The target is N-(5'-phosphoribosyl)anthranilate isomerase, an enzyme of tryptophan biosynthesis. The site is built mostly from loops, which mix prolines and other nonpolar residues with charged side chains.

Target sequence: MQLDIKICGLKTEDAIAAALDGGASHVGFIFFPKSPRNVDIETAARLRHLASGRAQAVAVTVDADDEMLDRIVEGMRPDVLQLHGHERPVRVEALKKRYHLPVMKAVSVREASDLEVLPAYRGVADRFLLDAKPPAGAELPGGNGIPFDWSLLASLDGKVDYMLSGGLSAVNIGEALSIARPRGIDISSGVERAPGEKDPDLIRAFFSAVRAARGKRE

The starting design is a minibinder of 66 residues with three helices: MELTDEEIEELIEDMYENDSEAFYAFYRILTGRDASNLTDEQLAYYYQGFRAYKAGDDDAYDDFRI

Backbone model:
């Protein structure tokens, strides 16, 4: 089965080239001023052009209004909208009708109960991105283990089309894929040398780690 | 997001005084790597995320991760 690989938060030509050369299925551009990964529309348009015919360009927004989304869609012409805020199902449906683009809905997941929201989006969101996050605040283990339990996603395998996201890196991707069976994976901070600064060598290392993990499981 | 030098110094001092072990565990979980070669500004940025996480401020933490 083909695994989708998304590299998100791209702002530079060398990073997008590394992602494309590695075989990324999706390249992501973040429009969220609070984020160090925020990119302006003109830059995203130039970079997404490099991906044409190789990978789908994803515009990532957080509770954006129609005016902002109009500017992004008209200015950079994404292939997919990723809604990473608190967008309700009716909003997702409206945006699909307005833009006629596939929509991926990001859902933060800390524990199994967070997956209970997914049925409300069924039939309106085309795909989920499950953004895994560590357990609430005071329970961090001192220098130990993995904060998110990927086995929580086992009930979704084969039933829900999702990208696994959140804290992925070349170090842990082999373990993540040994436990969960997502249709895709998404990485951002795990291939950065500094906040918002993608490192092409880390991107290349990530693709190598994915290939190694998949070669052992085939 | 730009922090002043004073804000950076305050965040770094707070991290070392109160939470350095927990913060470095958080950083490793967040990025998949051990912290190394980060500037004080970069450390302060990640420490702000840690503080949002520790405080249970899910909105701030979710924004930080994007």

All structures and effects on binding described here are computed rather than measured. Each design is made from, and compared with, the reference: the best design so far, initially the starting one.

## Design 1: positions 30 and 66

The binder's leucine 30 changes to arginine and isoleucine 66 to leucine. In the reference, the Leu30 backbone hydrogen-bonds to target Ser189. The C-terminal Ile66 rests against target Ile30, Phe32, Val62 and His84, with its backbone hydrogen-bonded to Ser35 and Arg37.

Predicted binding is far weaker, and the binder cannot be placed reliably. The new charge or the altered branching could be responsible, but the pair cannot be separated.

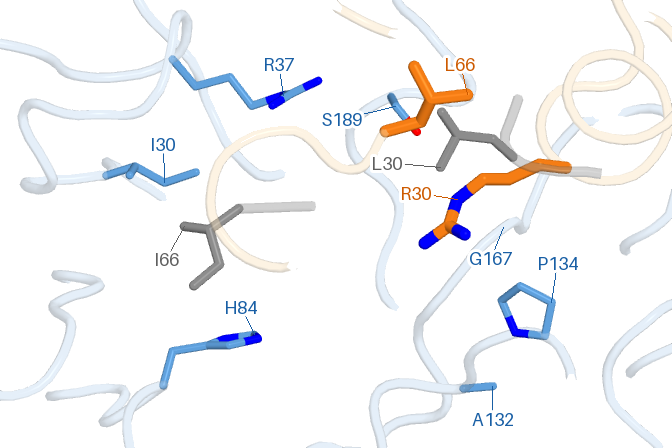
Leucine 30 to arginine and isoleucine 66 to leucine, overlaid on the reference pose, with old side chains gray, new ones orange and target residues, including Ile30, His84 and Ser189, blue. Only one of the repeated predictions is pictured each time, with dashes for its possible hydrogen bonds; the description keeps to bonds found in a majority of the models.

## Design 2: positions 15 and 63

Methionine 15 changes to leucine and aspartate 63 to alanine. Met15 has no lasting contact with the target, while Asp63 lies against target Phe32 and forms a salt bridge with Lys34.

Predicted affinity is about the same, so the reference stays. Leu15 remains out of contact, and Ala63 touches target Lys34. The salt bridge appears dispensable, perhaps because water competes for surface charges.

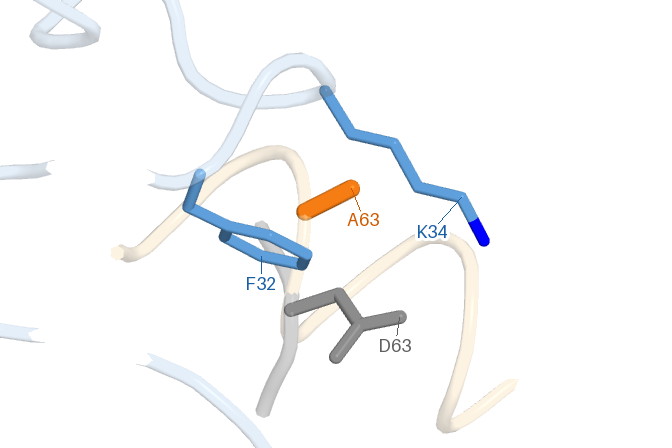
Aspartate 63 to alanine, beside target Phe32 and Lys34.

## Design 3: positions 1 and 29

The mutations are methionine 1 to arginine and isoleucine 29 to histidine. Met1 grazes target Lys34, and Ile29, in helix 1, leans on target Pro134.

The calculation shows no clear preference, and neither mutation is kept. Arg1 makes no persistent contact. His29 reaches target Pro134 and Pro147, but binder Tyr53 loses its hold on target Ala136 and Gly137, so gains and losses may cancel.

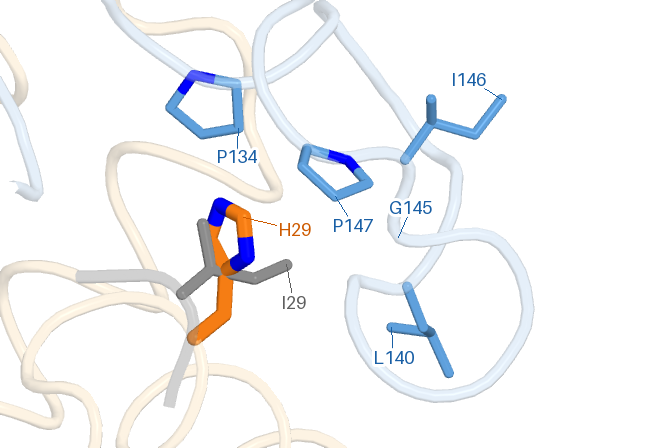
Isoleucine 29 to histidine, near target Pro134, Leu140 and Pro147.

## Design 4: positions 46 and 66

This design changes tyrosine 46 to phenylalanine and isoleucine 66 to tryptophan. Tyr46, in helix 2, contacts target Pro195, and Ile66 occupies the largely nonpolar pocket around target Phe32.

The pair is strongly disfavored by the calculation, which finds no convincing binding mode. Tryptophan may be too bulky for the pocket, although the missing tyrosine hydroxyl could also matter.

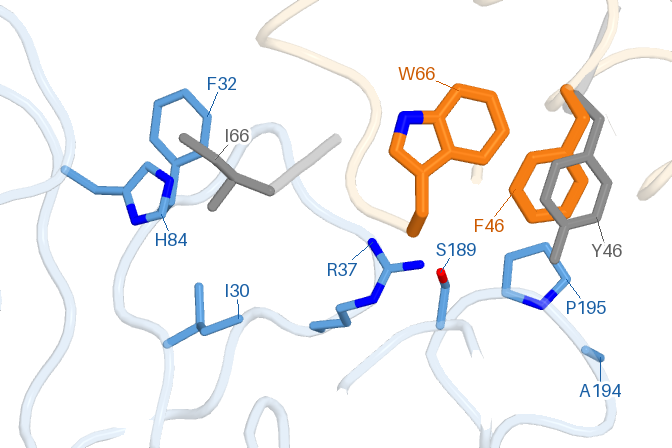
Isoleucine 66 to tryptophan and tyrosine 46 to phenylalanine, overlaid on the reference pose near target Phe32, His84 and Pro195.

## Design 5: positions 25 and 66

Alanine 25 changes to glycine and isoleucine 66 to phenylalanine. Ala25, in helix 1, only brushes target Gly143, while Ile66 sits in its pocket.

The design is predicted to bind more weakly. Phe66 keeps the pocket contacts and adds target Val60, and Gly25 skims target Gly143 to Gly145, but binder Arg65 stops packing against target Lys133. The ring may displace its neighbor, or glycine may loosen the helix. Touching more of a pocket does not guarantee a better prediction.

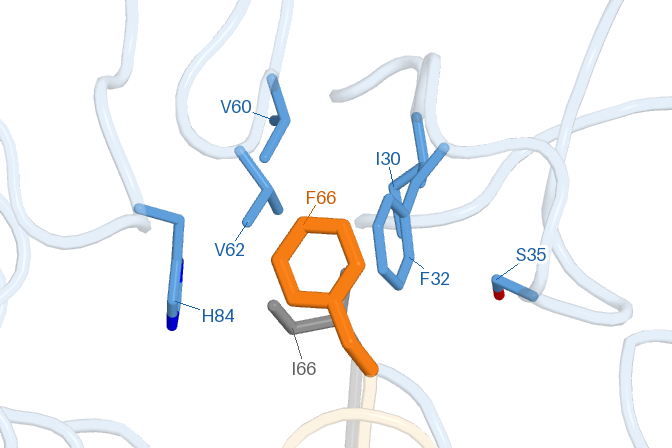
Isoleucine 66 to phenylalanine, among target Ile30, Phe32, Val60, Val62 and His84.

## Design 6: positions 46 and 53

Both mutations lie in helix 2: tyrosine 46 to phenylalanine and tyrosine 53 to isoleucine. Tyr46 meets target Pro195. Tyr53 covers target Pro134 to Gly137 and Leu140, and hydrogen-bonds to the Pro135 backbone.

The change is expected to reduce affinity sharply, and no dependable complex emerges. Isoleucine lacks the reach and hydroxyl of Tyr53, a plausible cause. However, Phe46 also appears in design 4 and remains a suspect.

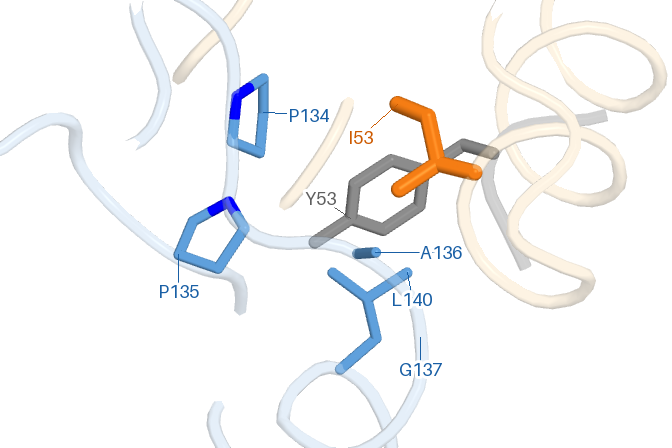
Tyrosine 53 to isoleucine, with target Pro134 to Gly137 and Leu140.

## Design 7: positions 42 and 58

Glutamine 42 changes to glycine and aspartate 58 to glutamate. Gln42, in helix 2, rests on target Ala194 and Pro195. Asp58, in helix 3, forms salt bridges with target Arg110 and Lys133.

This design is predicted to bind more tightly and becomes the reference, carrying both mutations forward. Glu58 keeps the salt bridges, while Gly42 hardly reaches target Pro195. Binder Arg33 gains packing against target Gly190, and binder Asp63 against target Lys34, though binder Tyr53 loses some. The longer acid may reach its partners more comfortably, or removing the glutamine may let the binder settle differently.

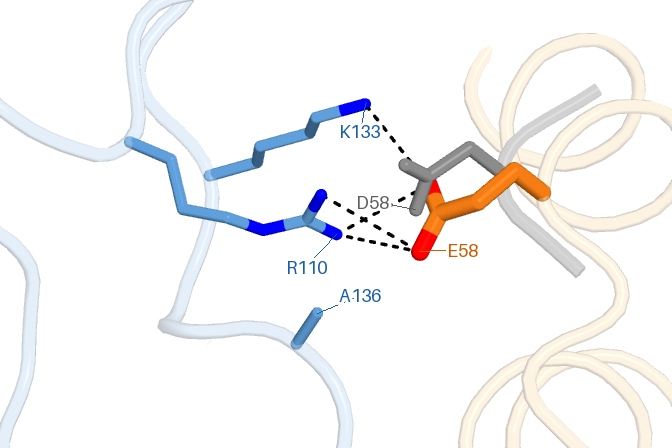
Aspartate 58 to glutamate, with target Arg110, Lys133 and Ala136.

## Design 8: positions 50 and 61

The mutations are phenylalanine 50 to leucine and tyrosine 61 to methionine. Phe50, in helix 2, contacts target Leu140. Tyr61, in helix 3, lightly touches target Arg110, Lys133 and Pro134.

Predicted binding is much weaker, with no trustworthy placement of the binder. The modest contacts hardly explain so large an effect, but one or both rings may support the binder's own fold.

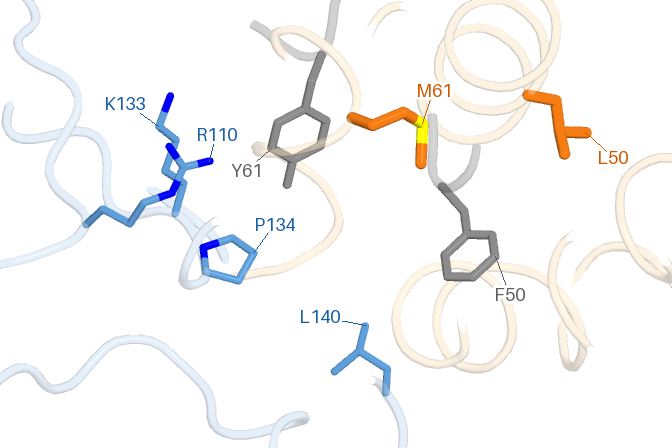
Tyrosine 61 to methionine and phenylalanine 50 to leucine, overlaid on the reference pose near target Arg110, Lys133, Pro134 and Leu140.

## Design 9: positions 22 and 65

Alanine 22 changes to serine and arginine 65 to serine. Ala22, in helix 1, lies against target Leu140. Arg65, in helix 3, forms a salt bridge with target Asp131, hydrogen-bonds to the Ala132 backbone and runs alongside Lys133.

The mutations are predicted to destabilize the complex. Ser65 makes only a hydrogen bond to target Lys133, and Ser22 just grazes target Leu140 and Pro141. A short, neutral serine probably cannot replace the arginine, though added polarity at position 22 may contribute.

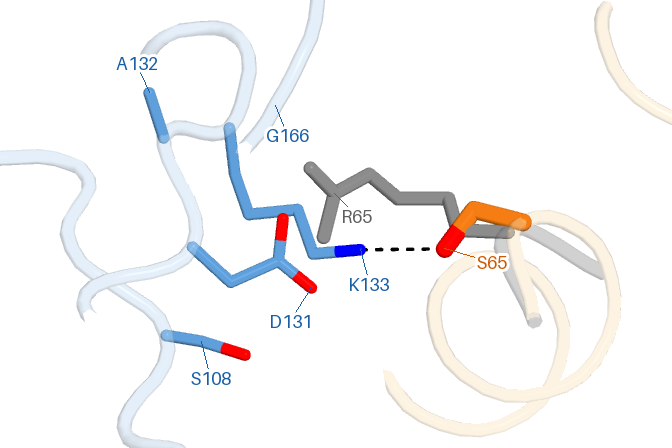
Arginine 65 to serine, near target Asp131, Ala132 and Lys133.

## Design 10: positions 31 and 65

Threonine 31 changes to isoleucine and arginine 65 to tyrosine. Thr31, in helix 1, loosely borders target Gly167 to Ser169, Ser189 and Gly190, while Arg65 pairs with target Asp131.

The design is disfavored by the calculation. Ile31 meets target Ser189, Tyr65 meets target Gly166, and binder residues 37 to 39 gain contacts at target Arg193 and Leu202. These apparently cannot repay the lost salt bridges, from binder Arg65 to target Asp131 and from binder Glu58 to target Arg110.

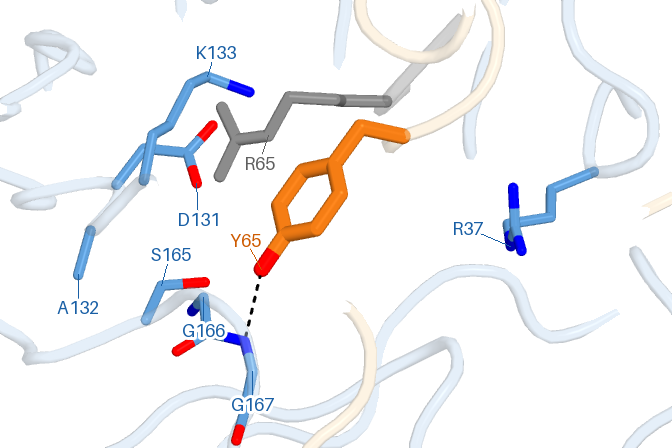
Arginine 65 to tyrosine, near target Asp131, Lys133 and Gly166.

## Design 11: positions 53 and 65

This design changes tyrosine 53 to methionine and arginine 65 to asparagine. Tyr53 touches target Pro134 and Leu140 and hydrogen-bonds to the Pro135 backbone. Arg65 engages target Asp131 to Lys133.

The pair is expected to reduce affinity. Met53 retains target Pro134 and makes a backbone hydrogen bond with target Gly137, but Asn65 has only glancing contacts. Losing the arginine's salt bridge is again a likely cost, perhaps along with the tyrosine ring.

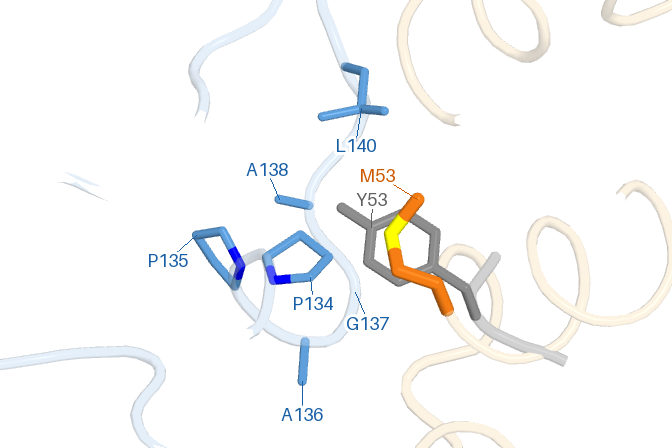
Tyrosine 53 to methionine, beside target Pro134, Pro135, Gly137 and Leu140.

## Design 12: positions 33 and 42

Arginine 33 changes to glutamine and glycine 42 to glutamate. From a binder loop, Arg33 stretches across target Ser169, Gly190 and Leu202 and hydrogen-bonds to the Glu192 backbone. Gly42 brushes target Pro195.

Predicted binding is weaker. Gln33 keeps the hydrogen bond but loses the packing, and binder Gly32 loses its backbone bond to target Ser169. Glu42 contacts target Ala194 and Pro195, as the original glutamine does. Arginine's length may matter, or a side chain at position 42 may be unhelpful.

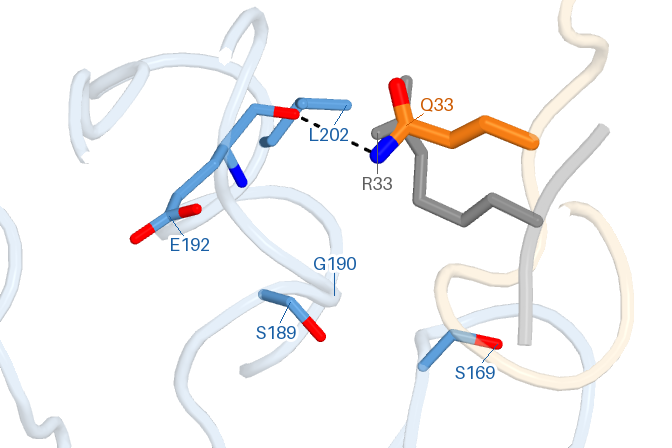
Arginine 33 to glutamine, among target Ser169, Gly190, Glu192 and Leu202.

## Design 13: positions 45 and 58

The mutations are tyrosine 45 to phenylalanine and glutamate 58 to leucine. Tyr45, in helix 2, contacts target Pro36 and Pro195, and Glu58 pairs with target Arg110 and Lys133.

The design is predicted to bind more weakly. Phe45 still meets both prolines, whereas Leu58 touches target Arg110 without any salt bridge. The lost charge is the likelier cause, even though binder Asp62 now pairs with that arginine.

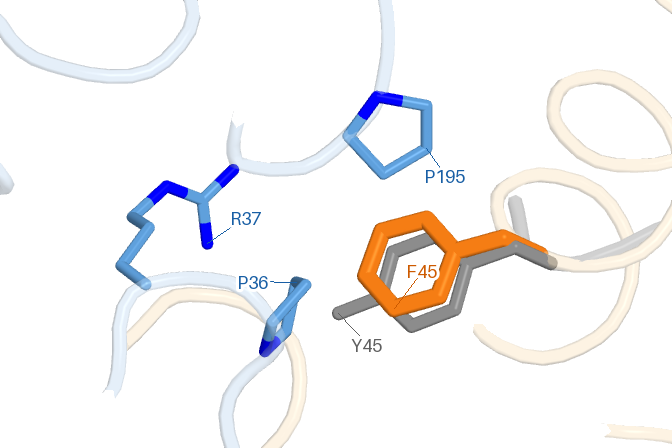
Tyrosine 45 to phenylalanine, with target Pro36, Arg37 and Pro195.

## Design 14: positions 1 and 25

Methionine 1 changes to threonine and alanine 25 to glutamine. Met1 makes faint contact with target Lys34, and Ala25 with target Pro141.

The pair is expected to enhance affinity, and this design becomes the reference. Thr1 has no stable contact, Gln25 skims target Leu140 to Gly142, and binder Tyr53 regains packing against target Pro135. Glutamine may help position this target loop, but such small contact changes do not clearly explain the gain.

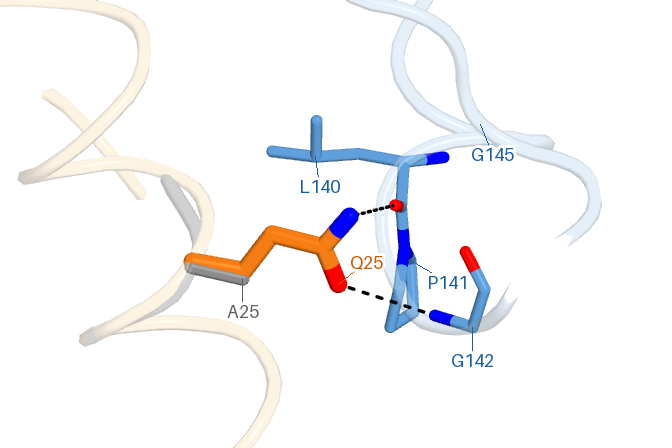
Alanine 25 to glutamine, near target Leu140, Pro141 and Gly142.

## Design 15: positions 29 and 65

Isoleucine 29 changes to serine and arginine 65 to serine. Ile29 nestles among target Pro134, Leu140 and Pro147, and Arg65 holds target Asp131 to Lys133.

The mutations are predicted to destabilize the complex and are not kept. Ser29 retains only target Pro134, Ser65 merely grazes target Arg37, and binder Glu58 loses its salt bridge to target Lys133. Lost nonpolar packing and charge pairing probably outweigh the contacts gained elsewhere.

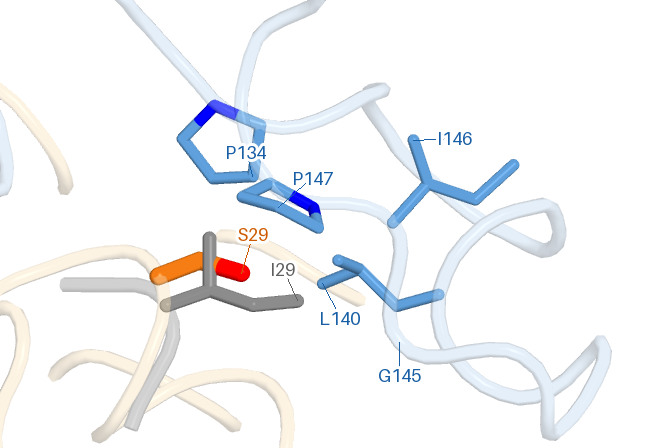
Isoleucine 29 to serine, near target Pro134, Leu140 and Pro147.

## The resulting binder

Design 14 is the best overall, with predicted binding far stronger than at the start. It carries methionine 1 to threonine, alanine 25 to glutamine, glutamine 42 to glycine and aspartate 58 to glutamate.

Final sequence: TELTDEEIEELIEDMYENDSEAFYQFYRILTGRDASNLTDEGLAYYYQGFRAYKAGDEDAYDDFRI

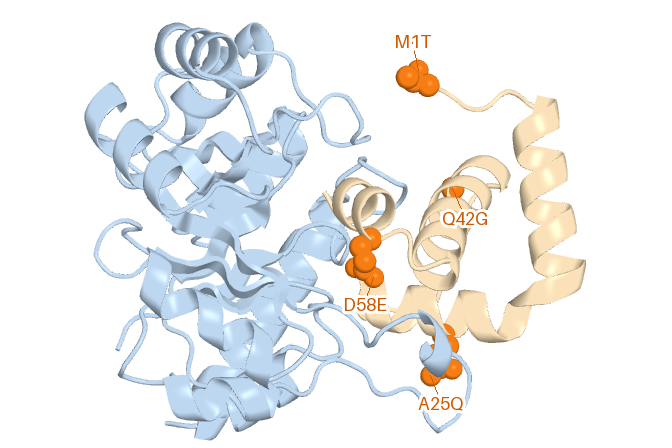
The whole final complex, with the target pale blue, the binder pale orange and side chains that differ from the start as orange spheres.

The predictions favor a binder whose third helix matches the target's charges: an acid at position 58 facing target Arg110 and Lys133, and arginine at 65 facing target Asp131. They also favor isoleucine at 66 in the pocket by target Phe32, tyrosine at 53 along the loop from target Pro134 to Leu140, and arginine at 33 across target Gly190 and Leu202. Binder Tyr45, Tyr46 and Ile29 cover target prolines. Histidine appears tolerated at binder position 29, as does alanine at 63.

The calculation disfavors every design that replaces binder Arg65 or Ile66, as well as those that remove the charge at 58, the hydroxyl at 46 or the rings at 50, 53 and 61. Because mutations come in pairs, each preference is an inference, best supported at positions 65 and 66. The predicted gains come from designs that preserve these anchors while lengthening an existing acid and adjusting the edge of the interface.